The binder covers a surface of the McjB C-terminal domain-containing protein from Caulobacter that centers on the exposed edge of a β-strand. Aromatic and aliphatic side chains line this edge, with helices and loops around it and a few charged groups nearby. All structures and binding effects described here are computed, and none has been measured.

Target sequence: MTRDCASPCNPSSPGSEQPIPPRGPCAARRRPSPREARMALWLASDVHACVIDEDIVFLDVAADAYLCFVQAVDQIALGEGGRVSTGDASYARTLIEVGLASLEPRPAVRAIPPKPSFDLGVAVRRPGPREIAAALMASAVAARDFRGLTFEQLLARARLGRSPCDAARDAGRREAVCDAAATFALMRPWSPVGGTCLKRSYQLLDYLRRLGLDADWVIGVRTWPFMAHCWLQSESVALDDDVERLIAYTPILAI

Starting design, a 65-residue minibinder: MSISVYFEYDENGKPPYKIIIKYTKDGEDRTIEVEIDADDDDDGIVEVEVFEEGDNLIIKFKFDR

The predicted pose of the binder on its target:
Amino acid sequence: MTRDCASPCNPSSPGSEQPIPPRGPCAARRRPSPREARMALWLASDVHACVIDEDIVFLDVAADAYLCFVQAVDQIALGEGGRVSTGDASYARTLIEVGLASLEPRPAVRAIPPKPSFDLGVAVRRPGPREIAAALMASAVAARDFRGLTFEQLLARARLGRSPCDAARDAGRREAVCDAAATFALMRPWSPVGGTCLKRSYQLLDYLRRLGLDADWVIGVRTWPFMAHCWLQSESVALDDDVERLIAYTPILAI
Amino acid sequence: MSISVYFEYDENGKPPYKIIIKYTKDGEDRTIEVEIDADDDDDGIVEVEVFEEGDNLIIKFKFDR
Repeated sequence: MTRDCASPCNPSSPGSEQPIPPRGPCAARRRPSPREARMALWLASDVHACVIDEDIVFLDVAADAYLCFVQAVDQIALGEGGRVSTGDASYARTLIEVGLASLEPRPAVRAIPPKPSFDLGVAVRRPGPREIAAALMASAVAARDFRGLTFEQLLARARLGRSPCDAARDAGRREAVCDAAATFALMRPWSPVGGTCLKRSYQLLDYLRRLGLDADWVIGVRTWPFMAHCWLQSESVALDDDVERLIAYTPILAI
Repeated sequence: MSISVYFEYDENGKPPYKIIIKYTKDGEDRTIEVEIDADDDDDGIVEVEVFEEGDNLIIKFKFDR
């Protein structure tokens, strides 16, 4: 039952009520209102969400936090373009009060690619001087940026660095990305840089971009136990993780 | 809804390795166990908050970056 039309219930008037056009089938000519009974909301700026089983998980990038609304799928629905709808006003109020949703529309965000289904092959050649230099620079940049930047700032830099000709390419470009990632993997045992999956993916992404390539950076989450993970992929190929490990994760954000 | 939160610690003490959340919804008692993998090299949990807002049980996590 849809009844999100608030206009008939709360007329505003300076001293007399202006008639609201009738909404009958015979009189309807204006643009339809699809939000009549459900509260129509938008995810807040840089908030992302996914459904896992009966739970809804939000990622608030600015707060660097995940929020799991337990068994909420019957009350909260996720739509396209960052839309959120709720069964009644109490759920909408909750989402707004915790800062996960807003009545104001937000810009479209990048579509999340399907999870990869192929593992990365082994490198067929050794790195040359260009690859070695790029790997050294990527290590230095990652060390600098993770010391000085927040999660939000790291993702913002990755977004700004994305190529206008993005990774949705022909097979020749995907092959080049996979070859470069495999070559990078040969150099990783010699790198003194350790760290979380976020730092490793950031580092590989910077390396690829120095070689004129790009990849999709995906963040995923799981419940029970709660864990977050990220990876790089080129179309269906995982660049820095095993496909089998990624089965457990639900993508929530792509950069 | 009333919510009880319990923490289980291993011999290392901090952070807790398991959070047990007990609550009552619609007259039915429920228990949720949340494992905390603080010693995991990849994105271990460093903070968990459990709260109720309206009719929603919400679990907030932060991960080590």

The binder's fifth strand pairs with the target's edge, with backbone hydrogen bonds from binder L57, I59 and F61 to target V70, C68 and Y66, respectively. Binder I32, on the third strand, rests against target W224, and the binder's terminal R65 forms a salt bridge with target D64. Each candidate is made from the running best and compared with it, beginning with this design.

The first candidate combines D43F and R65Y and is predicted to leave binding about the same. Binder D43, in a loop, only grazes the target, whereas phenylalanine settles against target C197, L198, A228 and C230 and makes a backbone hydrogen bond with A228. Tyrosine at binder position 65 exchanges the salt bridge to target D64 for a hydrogen bond and reaches target L198. The added contact brings no net benefit, and neither substitution is kept.

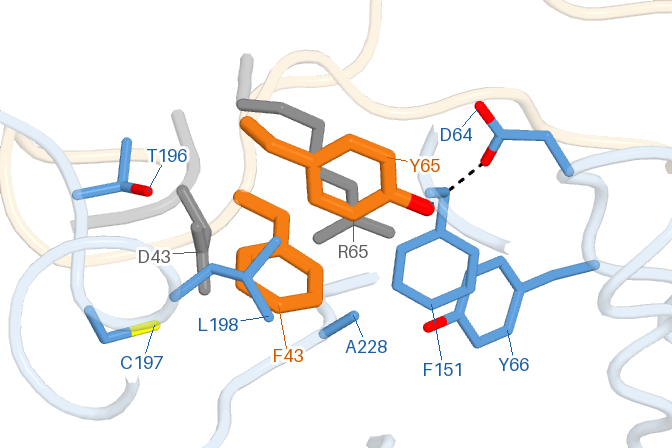
D43F and R65Y near target D64, F151, C197, L198 and A228, with old side chains in gray, new ones in orange and target residues in blue. Only one of the repeated predictions is pictured each time, with dashes for its possible hydrogen bonds; the text follows the consensus of the predictions, so the two can differ.

With R65K alone, predicted binding is essentially unchanged. The lysine leaves target D64 and F151, hydrogen bonds to the backbone of target F146 and L149, and lies against target F146 and L154. A flexible, positively charged side chain can apparently find other partners here, so the original salt bridge seems replaceable. The starting design remains the running best.

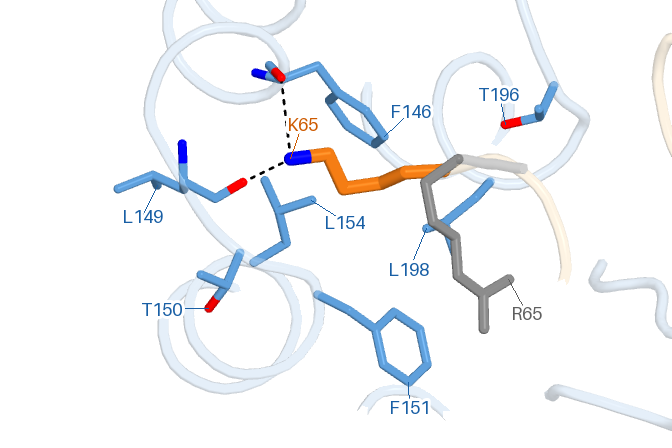
R65K near target F146, L149, F151 and L154.

Together, R30E and V46K are predicted to strengthen binding. Binder R30, on the third strand, hydrogen bonds to target Q71, but the glutamate has no lasting partner on the target. Position 46, on the binder's fourth strand, has none before or after. Elsewhere, binder D43 gains contact with target C197, while binder V34 and I59 lose some aromatic contacts. These changes do not explain the gain, and neither substitution can be credited separately. Both are carried forward in the new running best.

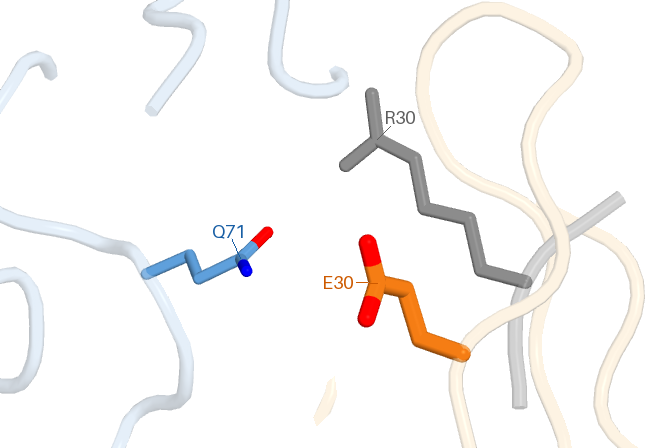
R30E near target Q71.

Pairing D55F with I59M is predicted to weaken binding. Binder D55, a loop residue that only brushes target Y91, becomes a ring touching target F69, Q75, I76, Y91 and T94. Methionine at binder position 59 keeps the strand hydrogen bond and the contact with target W224 but gives up target V70. The binder also shifts, separating its N56 from target Y91 and its I58 from target L67. The new contacts may come at the expense of the existing fit, though either substitution could be responsible. Both are dropped.

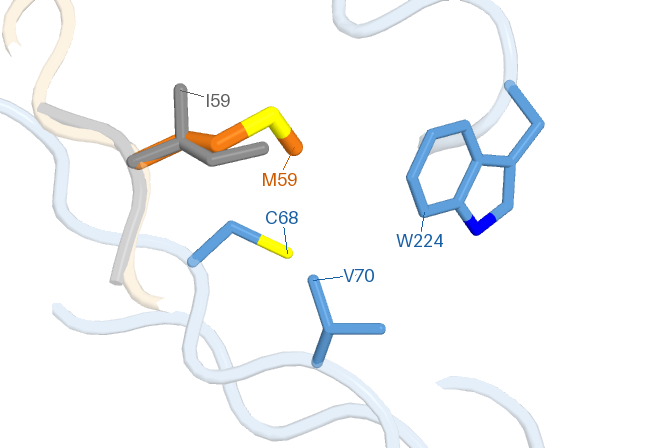
I59M near target C68, V70 and W224.

D43F on its own is predicted to weaken binding greatly. In the running best, binder D43 touches target T196 and C197 and hydrogen bonds to the C197 backbone. Phenylalanine cannot make that side-chain bond and instead occupies the site formed by target C197, L198, A228 and C230, as the binder moves and its I32 loses target V70. The ring may be hard to accommodate in this design, although the neutral result alongside R65Y shows that its cost depends on context. The aspartate stays.

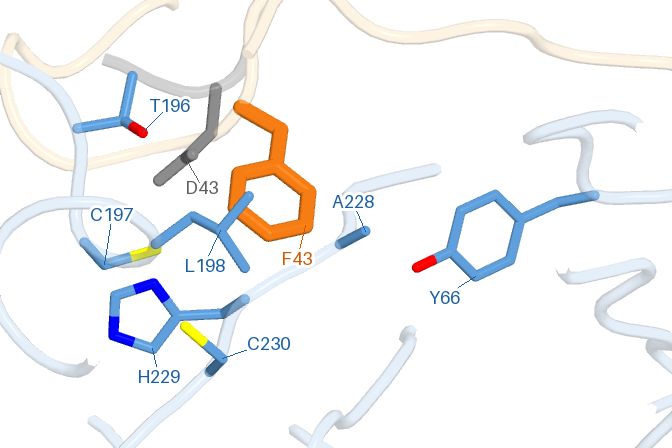
D43F near target T196, C197, L198, A228 and C230.

The substitution F63S is predicted to weaken binding. Binder F63, late in the fifth strand, nestles among target Y66, F226, M227 and A228, whereas serine scarcely reaches Y66 and A228. A small polar side chain leaves much of this hydrophobic surface uncovered, which probably accounts for the loss. F63 is retained.

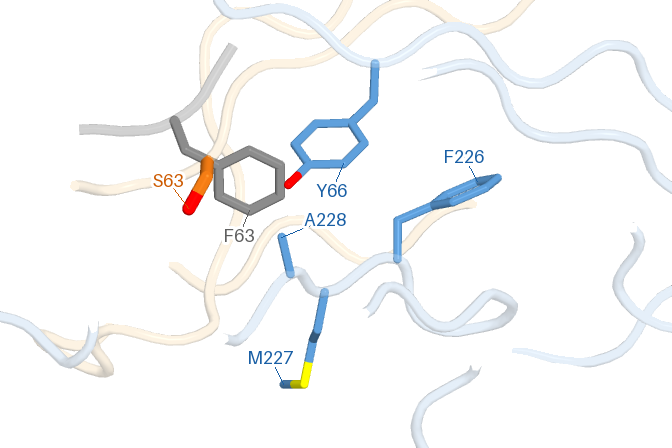
F63S near target Y66, F226, M227 and A228.

A candidate carrying I59V and R65Y is predicted to weaken binding sharply. The shorter valine preserves the backbone bond to target C68 but touches target F226 in place of V70 and W224. The tyrosine abandons target D64, hydrogen bonds to target Y66 and lies against target F151 and L198. Thinner coverage of V70 and W224 is a plausible cause, but the two effects cannot be separated, and neither substitution is kept.

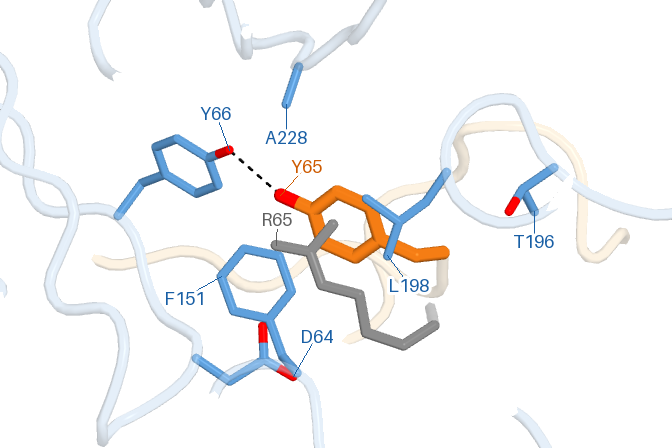
R65Y near target D64, Y66, F151 and L198.

Shortening binder I32 with I32V is predicted to weaken binding. Isoleucine spans target V70 and W224, while valine, smaller by one methylene group, reaches only W224. This suggests that the position needs enough length to cover both residues, and that hydrophobicity alone is insufficient. The running best keeps I32.

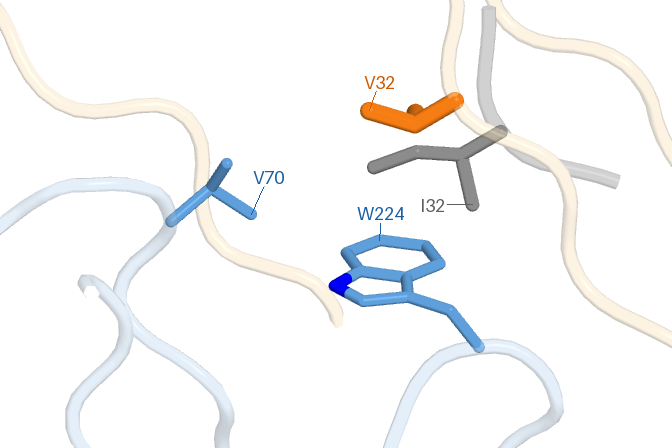
I32V near target V70 and W224.

For D26Q, the prediction is weaker binding. Neither side chain at this binder loop position makes a persistent contact with the target. Some contacts rearrange elsewhere, including the loss of the one between binder D43 and target C197, but they offer no clear explanation. The substitution is discarded.

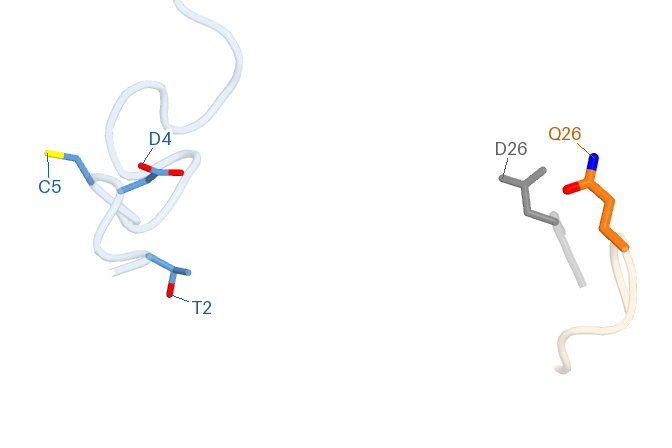
D26Q with target T2, D4 and C5.

I58L is predicted to have little effect on binding. Binder I58, in the pairing strand, touches target L67 and F69, and leucine retains only F69. The L67 contact therefore appears dispensable when a hydrophobic side chain of the same size still covers F69. With nothing gained, the running best stands.

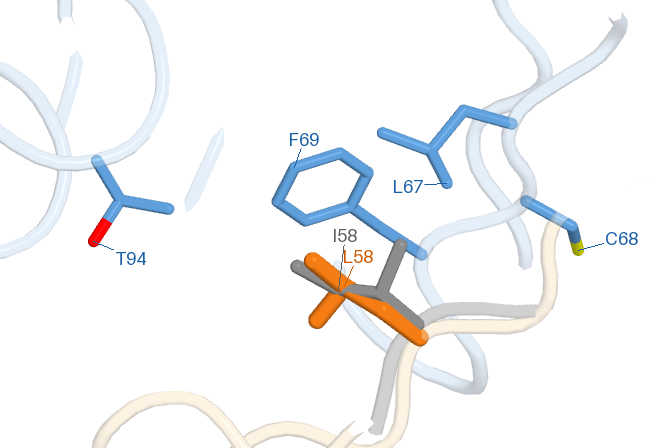
I58L near target L67 and F69.

Combining I32E with D42N is predicted to weaken binding by a wide margin. Glutamate at binder position 32 loses both target V70 and W224, as might be expected of a charge placed beside nonpolar groups. In the binder's acidic loop, D42 forms a salt bridge with target R200, whereas the neutral asparagine hydrogen bonds to target H229, R245 and Y249. The binder also sits differently. The loss agrees with the sensitivity seen for I32V, though removing the loop charge may contribute. Neither substitution is adopted.

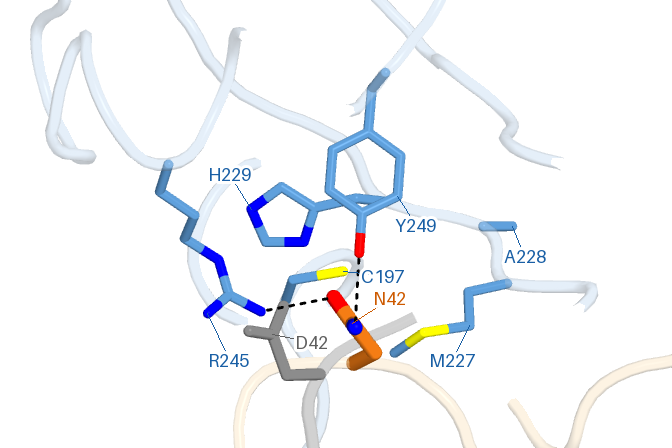
D42N near target H229, R245 and Y249, with the old binder laid onto the new pose.

Y23I is predicted to weaken binding. From the binder's second strand, Y23 reaches target V70, but the shorter isoleucine makes no stable contact with the target. The binder repositions, and its I32 loses V70 too. The tyrosine may thus help hold the binder over this part of the surface, and it is retained.

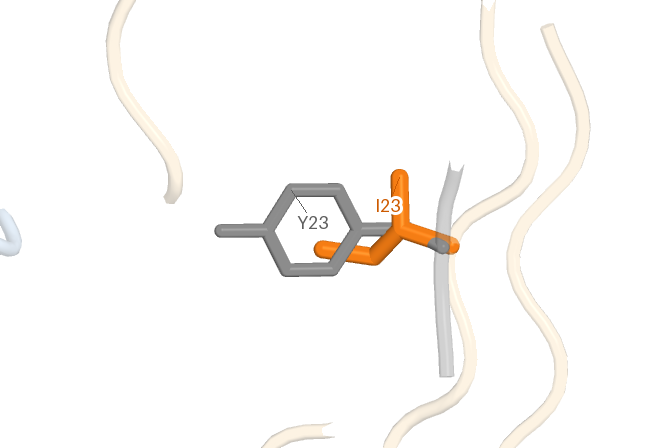
Y23I with the old binder laid onto the new pose and no target residue close enough to be drawn.

N56M is predicted to strengthen binding. At the start of the binder's fifth strand, N56 touches target F69 and Y91. Methionine keeps those contacts and extends to target A72, Q75 and I76. A flexible nonpolar chain probably suits this largely hydrophobic patch better than a short amide does. The candidate with D55F reaches much of the same patch and fares worse, so merely touching it is not enough. Elsewhere, binder A38 and D39 now meet target M227, and D39 forms a salt bridge with target R245. N56M joins R30E and V46K in the running best.

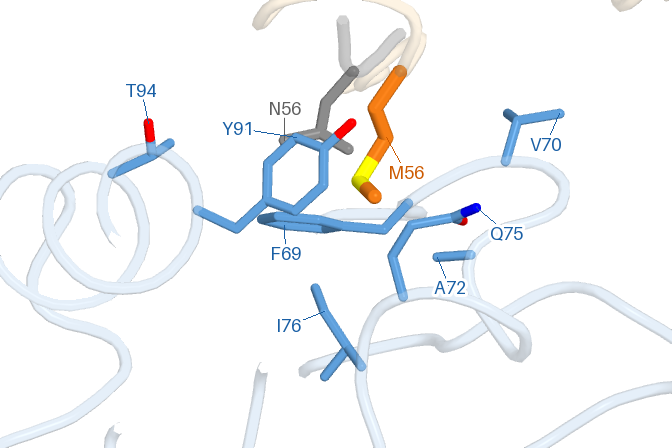
N56M near target F69, A72, Q75, I76 and Y91.

On this background, I32A with D42N is predicted to weaken binding substantially. Alanine still touches target W224 but falls short of target V70. Binder D42 here hydrogen bonds to target H229 and Y249 and forms a salt bridge with target R245, and asparagine keeps these partners without the charge pairing. Every replacement of binder I32 has lost V70 and fared worse, while D42N appears only alongside such replacements, so its own cost is unknown. Both substitutions are set aside.

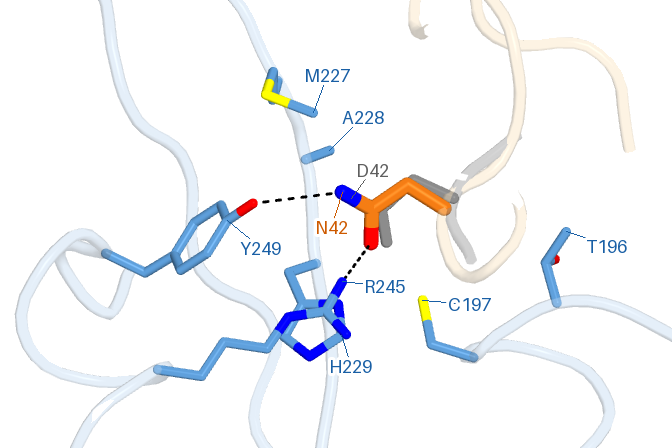
D42N near target H229, R245 and Y249.

Made alone, R65Y is predicted to weaken binding greatly. Binder R65 lies against target F151 and L198 while pairing with target D64. Tyrosine keeps the nonpolar contacts but turns from D64 to target Y66, and binder A38 and D39 lose target M227. Since lysine also leaves D64 with little predicted cost, the missing salt bridge is an incomplete explanation. A rigid, uncharged ring may fit this design poorly, even though it is tolerated with D43F in the starting design. The arginine stays.

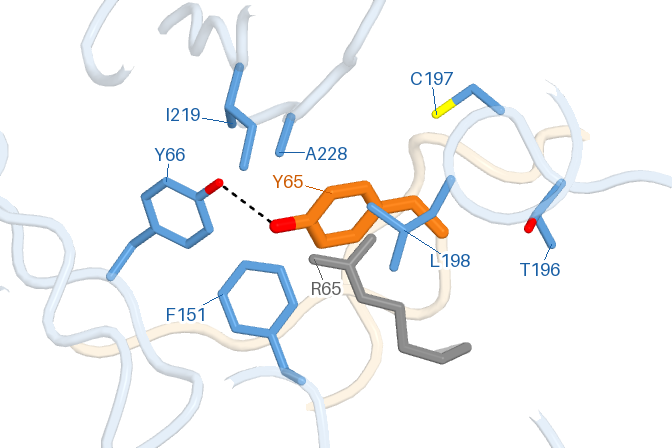
R65Y near target Y66, F151 and L198, with the old binder laid onto the new pose.

D43F together with G54D is predicted to weaken binding markedly. Phenylalanine again reaches target C197, L198 and A228, giving up the hydrogen bond from binder D43 to target T196. Binder G54, in a loop, has no regular target contact, while the aspartate touches target Y91 and hydrogen bonds to target T94. Binder A38 and D39 also lose target M227. The result resembles that of D43F alone, but the part played by G54D is unresolved. Neither is carried forward.

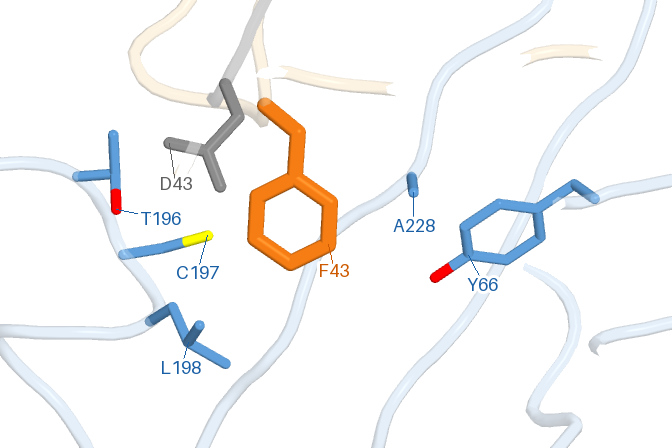
D43F near target T196, C197, L198 and A228.

The best design overall carries R30E, V46K and N56M. It is predicted to bind far more strongly than the starting design, and its interface is modelled with confidence.

Final design: MSISVYFEYDENGKPPYKIIIKYTKDGEDETIEVEIDADDDDDGIKEVEVFEEGDMLIIKFKFDR

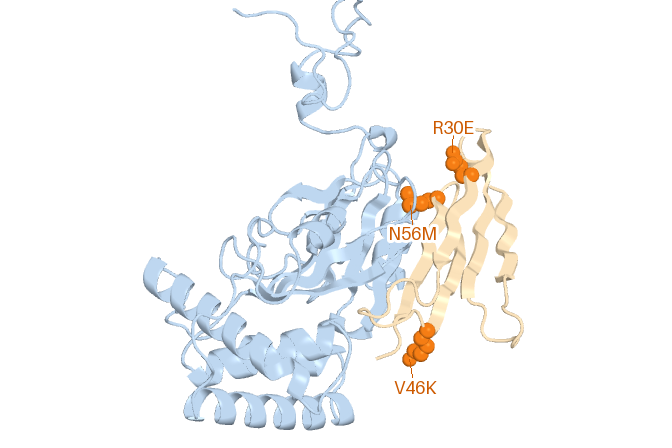
The final complex, with the target in pale blue, the binder in pale orange and the side chains that differ from the start as orange spheres.

For this target, the predictions favor a binder strand that pairs with the backbone of target Y66, C68 and V70 and is surrounded by well-fitted hydrophobic side chains. On the binder, they favor methionine at 56 for the patch around target F69, I76 and Y91, phenylalanine at 63 against target Y66 and F226, and isoleucine at 32 across target V70 and W224. Binder I59 covers that same pair and is worth keeping, though its replacements never appear alone, while position 58 accepts isoleucine or leucine.

At the margins, the predictions favor an acidic binder loop, with D39, D41 and D42 facing target R245 or R200 and D43 beside target T196, and a flexible basic residue at binder position 65. They also favor keeping binder Y23, D26 and the E30 and K46 pair, although the final contacts do not show why. They argue against shrinking binder positions 32 or 63, placing a charge at 32, or introducing F43 or Y65 singly, even where the ring adds contact with the target.